# Editing a nanobody against a Microviridae nonstructural protein

The surface this nanobody covers takes in a positively charged strand near the target's N-terminus, the start of a helix, and a partly hydrophobic patch with an exposed strand edge. The target is a nonstructural protein from Microviridae sp., possibly just one domain of it.

Target sequence: MRYKVFSIRDRATAVYGQPFYSATVGAAVRMFSDEINRKDENSNLYKHPEDFDLYMFGTFDDNTGEFECGPPAQVGVGKDLKV

Starting nanobody: EVKLVESGGGLVQPGGSLRLSCAASGSLSSLEDVGWYRQTPGKQRDLVADIDDDGETYYGDSVKGRFTISRDNTKNTVYLQMNSLKPEDTAVYYCYGDRVSGAGYWGQGTQVTVSS

The predicted pose of the binder on its target:
């Protein structure tokens, strides 16, 4: 199976968060949007959505252990996903 | 192995329209996500539009309502219809696709310039 590799970047610190996997771009964007809108006083995504963006880096194959990555591509903007 | 080739870029006036095409050398139906990204010099590639194998679409907020992505698996082609073009849409547009069990693929890019 091959997964797409994502990370949420914090603009304020210029740091990418821990990478995570999703099967599709749409599923990753939905998860990111849900976290931005989930009320949680301990969540910087909830409190500061304008600082976070979602990026795709490439793919990972769980049979071979190989990453195939390129330049980051922005697939979600936290400011635009806040409801 | 799938090879993606973009076409349809060019110079257009603000408010104009362009249709981008992305021809796949392999079977497009074998691709899970296919879509369009764009990049200006010195910036990252940004999602413009994505369409998955179920036909579900996603658009970047700056293009919602103006751009439409479609895929025609019988012609092995992905399209991006761009309406109401703005100078901010000026970029190199890349076709992207990936297989469920394979690598992701990028095209070489096509330039879109929106200028009076």
């Amino acid at each position: 199976m091959r997964y797409k590799v994502f990370s949420i970047r914090d603009r304020a610190t210029a740091v990418y968060g821990q990478p995570f996997y999703s099967a599709t771009v749409g599923a990753a964007v939905r998860m990111f949007s849900d976290e931005i809108n989930r009320k949680d006083e301990n969540s910087n995504l909830y409190k500061h959505p304008e600082d976070f963006d979602l990026y795709m880096f490439g793919t990972f194959d769980d049979n071979t252990g190989e990453f195939e990555c390129g330049p980051p591509a922005q697939v979600g903007v936290g400011k635009d996903l806040k409801v | 192995e799938v090879k993606l080739v973009e076409s349809g870029g060019g110079l257009v006036q603000p408010g104009g329209s362009l249709r981008l095409s992305c021809a796949a050398s392999g079977s497009l139906s074998s691709l899970e996500d296919v879509g369009w990204y764009r990049q200006t010099p010195g910036k990252q590639r940004d999602l413009v539009a994505d369409i998955d194998d179920d036909g579900e679409t996603y658009y970047g907020d700056s293009v919602k309502g103006r751009f439409t992505i479609s895929r025609d698996n019988t012609k092995n082609t992905v399209y991006l219809q761009m309406n109401s073009l703005k100078p901010e849409d000026t970029a190199v547009y890349y076709c992207y696709g990936d297989r469920v069990s394979g690598a992701g693929y990028w095209g070489q890019g096509t330039q879109v310039t929106v200028s009076s």

All structures and outcomes here are model predictions, and none comes from an experiment. Residues are numbered sequentially along each chain, with no antibody numbering scheme.

At the start, the binder's Asp33 and Asp98 form salt bridges with target Lys4, while its Asp50 rests against target Val25. Binder Tyr37 and Tyr96 lie on target Met56, and the backbone of binder Arg45 and Leu47 hydrogen-bonds to that of target Gln74. Each design edits the best design so far and is compared with it.

## Y58F/D98A

Binder Tyr58, in CDR2, grazes Gly26 on the target helix, and Asp98, in CDR3, pairs with target Lys4. What happens when one loses its hydroxyl and the other its charge?

Computed binding goes down, and the model cannot place the nanobody with confidence. Losing the salt bridge is a plausible cause, though either edit could be responsible. The starting design stays.

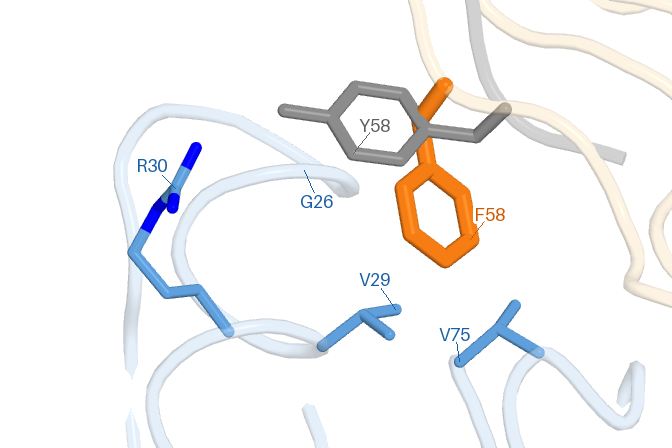
Y58F near target Gly26, Val29, Arg30 and Val75, with the old side chain in gray, the new one in orange and the target's residues in blue. Each close-up shows one of several predicted models, with close polar atoms joined by dashes; some don't hold up in repeat predictions, and the text doesn't count them.

## Y58T/G102F

Binder Tyr58 only brushes target Gly26, just as Gly102 in CDR3 brushes target Arg2. How does the design fare with a smaller residue at the first position and a ring at the second?

It outperforms the start in silico, and both edits are carried forward. Thr58 packs against target Val29, and Phe102 makes a backbone hydrogen bond with target Arg2. A short, branched side chain may suit the helix surface, and replacing glycine may steady the loop, but the credit cannot be divided.

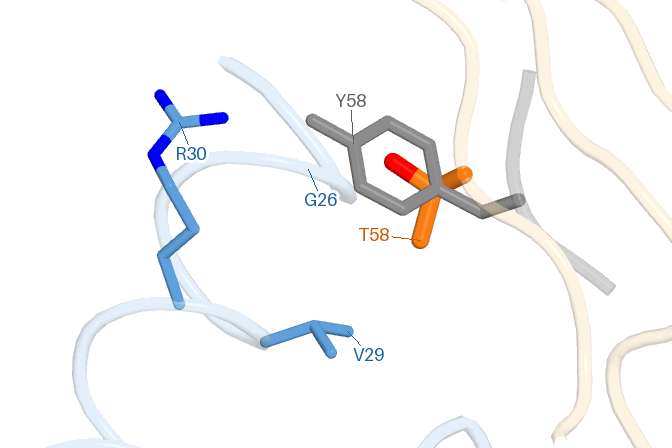
Y58T beside target Gly26, Val29 and Arg30.

## F102M/G104F

In CDR3, Phe102 has its hydrogen bond to target Arg2, and Gly104 lightly touches target Thr59. What follows from putting a flexible chain at 102 and a ring at 104?

Predicted affinity falls steeply, so the pair is dropped. No reliable bound structure emerges. The loop may need the Phe102 ring, or the small size and backbone freedom of Gly104.

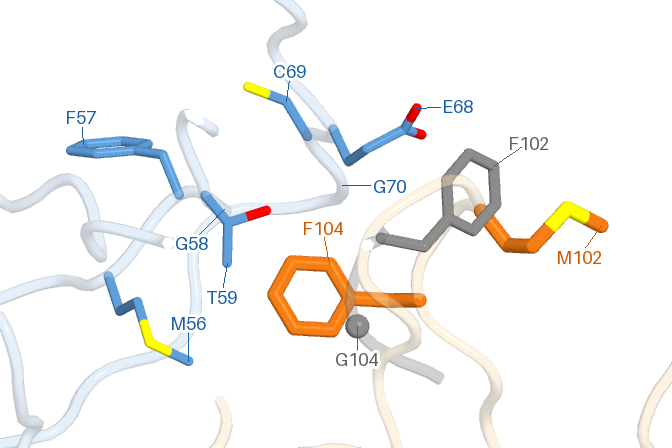
F102M/G104F, with target Met56, Thr59, Glu68 and their neighbors.

## F102W/G104H

Binder Phe102 and Gly104 still sit by target Arg2 and Thr59. Does it matter if 102 stays aromatic but grows, while 104 takes a smaller, polar ring?

These edits are predicted to be strongly deleterious and are not kept. The model again finds no convincing placement. Both pairs replace Gly104, which suggests little room there, although Phe102 changes each time too.

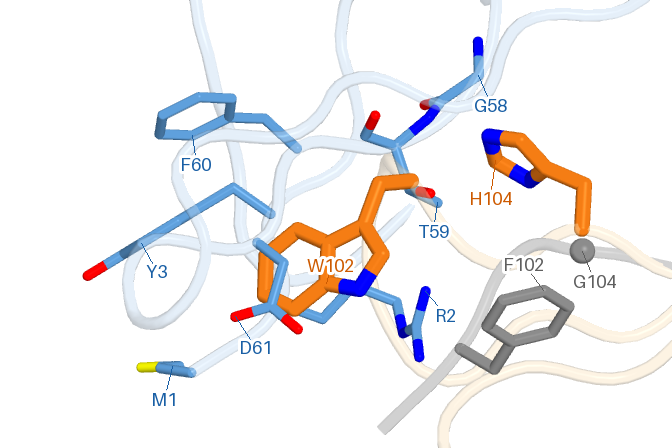
F102W/G104H laid onto the earlier design's pose, near target Arg2, Gly58 and Thr59.

## A103G

The methyl group of Ala103, in CDR3, is its whole side chain, and the residue packs against target Glu68. What does removing that group do?

The edit is predicted to be neutral, and alanine stays. Glycine makes only glancing contact with target Arg2, Thr59 and Glu68, so the original packing probably contributes little.

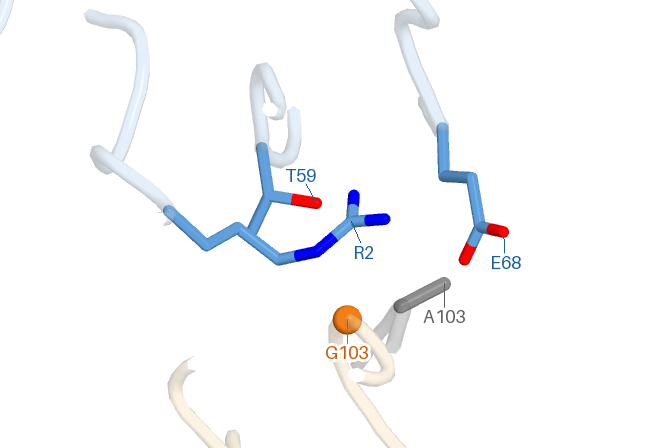
A103G among target Arg2, Thr59 and Glu68.

## S101Q

Ser101 in CDR3 skims the target's Arg2 and Asp61. Would a longer polar side chain make a difference?

Computed binding is about the same, so serine remains. Gln101 only grazes target Arg2, and the hydrogen bond from binder Phe102 to that residue disappears. This hints that the bond is not essential by itself.

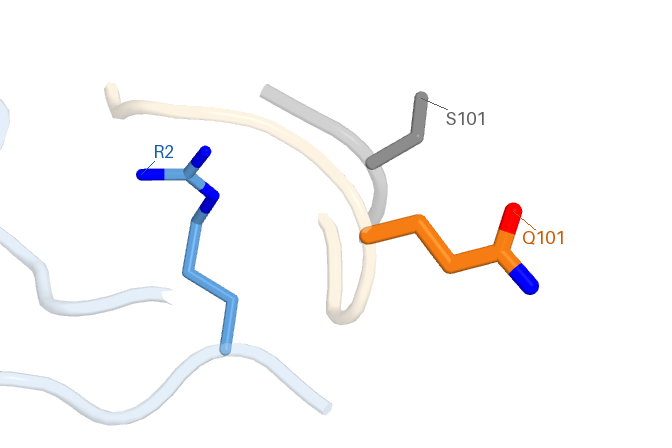
S101Q next to target Arg2.

## T58S/R99Y

Binder Thr58 rests on target Val29, while Arg99 in CDR3 has a faint contact with target Arg2. What if the threonine loses its methyl and the arginine becomes aromatic?

By the model, this design is far less likely to bind, and it is set aside. Its position on the target is uncertain. Serine may offer Val29 too little nonpolar surface, or tyrosine may disturb CDR3.

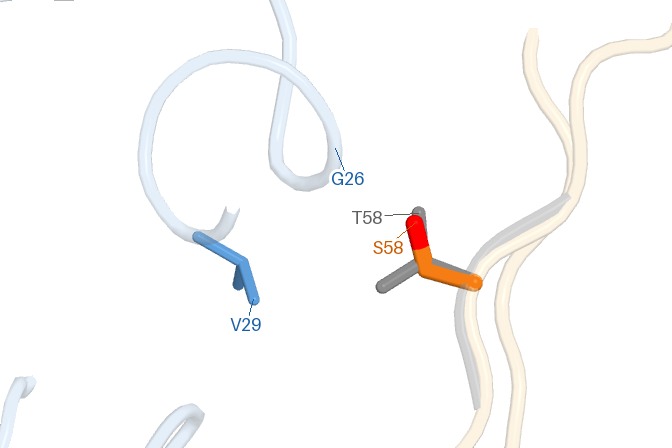
T58S laid onto the earlier design's pose, beside target Gly26 and Val29.

## T57K/R99D

Thr57 in CDR2 has no lasting contact with the target, and binder Arg99 just reaches target Arg2. What comes of adding a positive charge at 57 and reversing the charge at 99?

Predicted affinity rises, making this the best design so far. The contacts do not explain it: Lys57 has no steady partner, and Asp99 still only grazes Arg2. An acid may be more comfortable than a base near that arginine, but neither edit is tested alone.

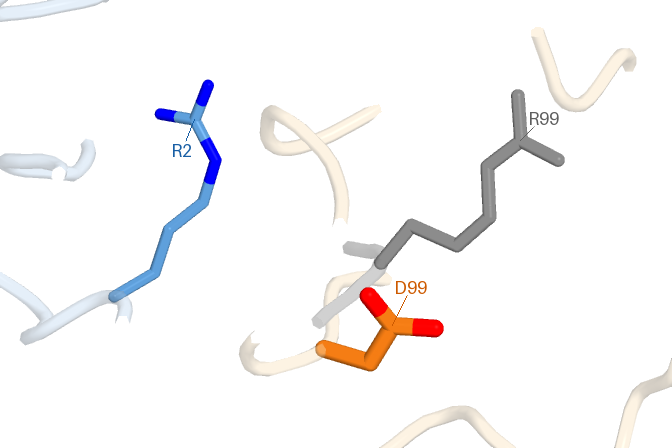
R99D near target Arg2.

## D99R/V100N

Binder Asp99 lies at the fringe of target Arg2. Its neighbor Val100 packs on target Met1 and shares a backbone hydrogen bond with Arg2. How do arginine at 99 and a small amide at 100 compare?

The design underperforms in silico and is discarded. Asn100 keeps the backbone bond but loses the packing on Met1, Arg99 barely meets Arg2, and binder Arg45 comes off target Ala73. Renewed repulsion between the arginines at binder 99 and target 2 would fit the previous result, though asparagine may also play a part.

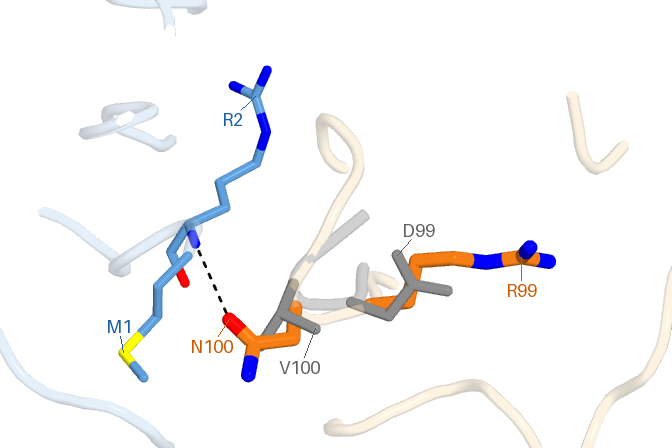
D99R/V100N by target Met1 and Arg2.

## V100Q

Binder Val100 still contacts target Met1 and the backbone of Arg2. What does a longer amide do here on its own?

Predicted affinity hardly moves, and valine is retained. Gln100 has only a light touch on Arg2, without the backbone bond or the Met1 packing, and binder Arg45 again leaves target Ala73. These contacts appear dispensable in this design.

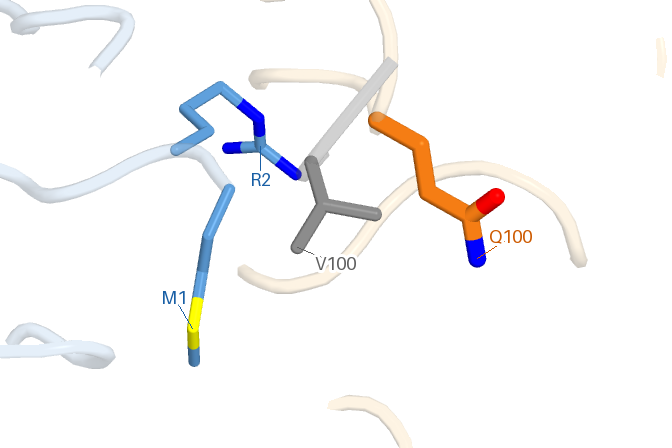
V100Q alongside target Met1 and Arg2.

## E32K

In the best design so far, Glu32 of CDR1 forms a salt bridge with target Lys4. What is the effect of reversing its charge?

Computed binding goes up, and lysine is carried forward. Lys32 packs on Ala23 and Thr24, in the target loop leading into the helix. With binder Asp33 and Asp98 available to Lys4, another acid may be redundant, while lysine's long hydrocarbon stem can lie against the loop.

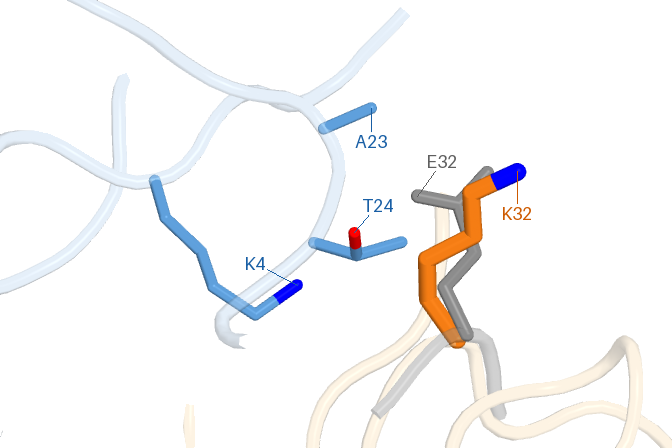
E32K with target Lys4, Ala23 and Thr24.

## D50G

Asp50 in CDR2 packs against target Val25, a charged group beside a hydrophobic one. What happens if the side chain is removed altogether?

The edit is predicted to be severely deleterious, so Asp50 stays. The model no longer settles on a binding position. Glycine may leave a gap against Val25 or loosen the binder's own strand; this does not show that the charge itself is needed.

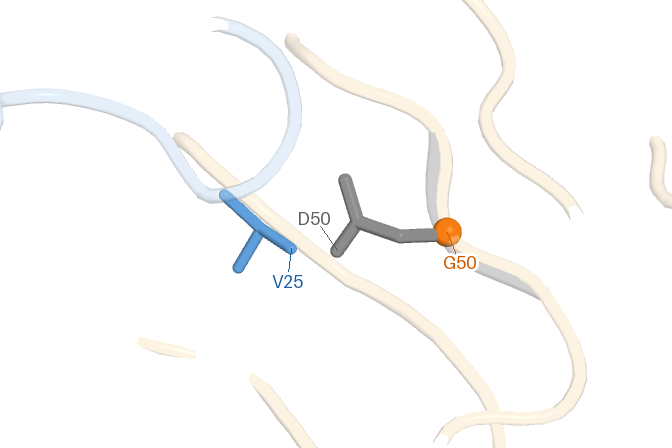
D50G laid onto the earlier design's pose, next to target Val25.

## T58F

Binder Thr58 sits against target Val29. How does a large hydrophobic ring fare in its place?

Predicted affinity falls sharply, and threonine is kept. Phe58 packs on both Gly26 and Val29 of the target, so wider contact is no guarantee of a better design. The ring may be too bulky to let the helix sit well, which would also fit the earlier gain when Tyr58 was replaced.

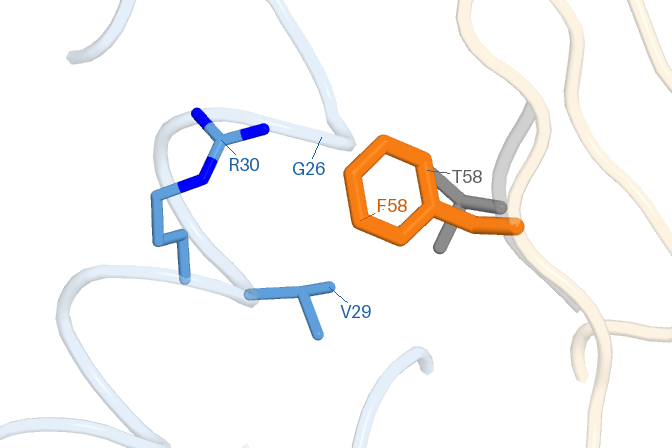
T58F against target Gly26, Val29 and Arg30.

## V100Q with Lys32 present

Now that the binder carries Lys32, Val100 only brushes target Arg2. What does glutamine do in this setting?

This time the design is more likely to bind, by the model, and it becomes the best design so far. Gln100 merely skims target Met1 and Arg2, so the contacts offer no clear reason. Valine may simply have less to lose here than before: an edit's effect can depend on the rest of the sequence.

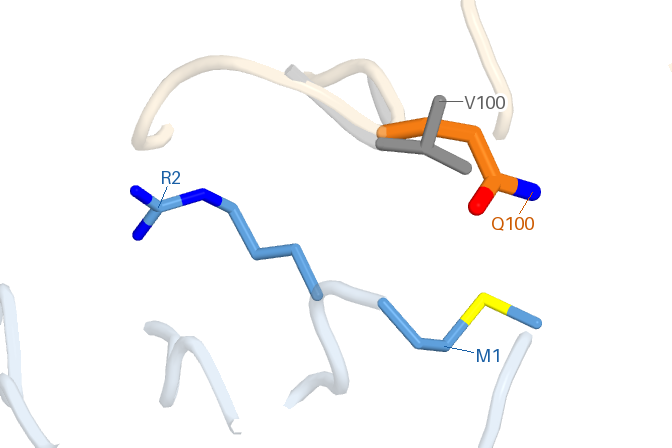
V100Q in the Lys32 design, near target Met1 and Arg2.

## K32R

Binder Lys32 lies on target Thr24. Is arginine, with the same charge and a broader tip, interchangeable with it?

Computed binding goes down, so lysine stays. Arg32 packs on target Arg2 and hydrogen-bonds to its backbone, but comes close to the like charge of target Lys4. Binder Asp33, Asp52 and Asp98 also lose their packing on target Val25, Thr24 and Lys4, respectively. The new bond probably cannot repay the repulsion and lost packing.

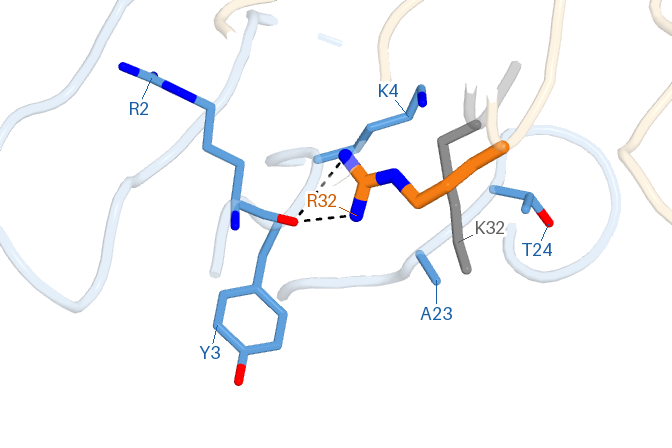
K32R among target Arg2, Lys4, Ala23 and Thr24.

## T58I/Y96H

Binder Thr58 contacts target Val29, and Tyr96 at the base of CDR3 contacts target Met56. What results from a larger, nonpolar branch at 58 and a smaller, more polar ring at 96?

The design underperforms by a wide margin in silico, and neither edit is adopted. Ile58 spreads over target Val25, Gly26 and Val29, while His96 still packs on Met56. Isoleucine may crowd the helix, or histidine may suit methionine less well than tyrosine does.

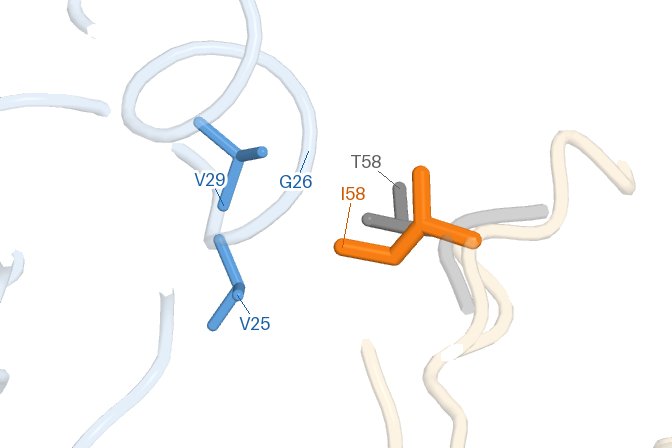
T58I beside target Val25, Gly26 and Val29.

## The final design

The best design overall carries E32K/T57K/Y58T/R99D/V100Q/G102F. It far outperforms the start in silico, though its predicted interface is only moderately confident.

Final nanobody: EVKLVESGGGLVQPGGSLRLSCAASGSLSSLKDVGWYRQTPGKQRDLVADIDDDGEKTYGDSVKGRFTISRDNTKNTVYLQMNSLKPEDTAVYYCYGDDQSFAGYWGQGTQVTVSS

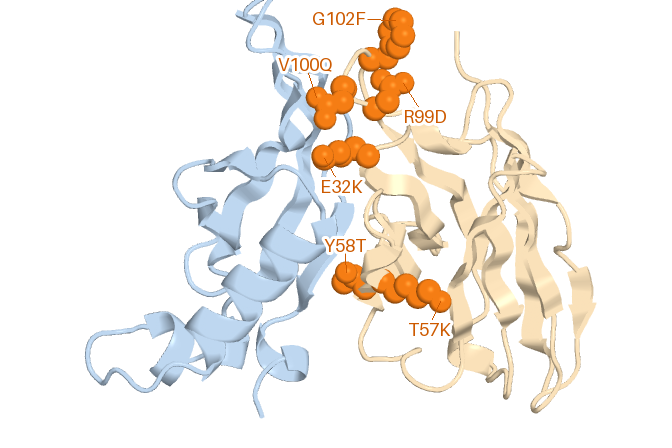
The whole final complex, with the target in pale blue, the binder in pale orange and the side chains that differ from the start as orange spheres.

## What this target wants from a binder

The predictions favor acids at binder positions 33 and 98 facing target Lys4, and lysine at 32 lying on target Thr24. Against the helix, they favor keeping Asp50 on target Val25 and placing a compact threonine at 58 on target Val29. Binder Tyr37 and Tyr96 cover target Met56, while Arg45 and Leu47 pair with the backbone of target Gln74; of these, only Tyr96 is ever edited, and never alone.

Near target Arg2, the model prefers the design with Asp99, Gln100 and Phe102, although only glutamine is tested singly and its benefit depends on context. The edits at binder positions 101 and 103 matter little.

The predictions argue against glycine at binder position 50, phenylalanine at 58 and arginine at 32. On the weaker evidence of paired edits, they also discourage rings at 104, arginine or tyrosine at 99, serine or isoleucine at 58, and replacing Tyr96 or Asp98.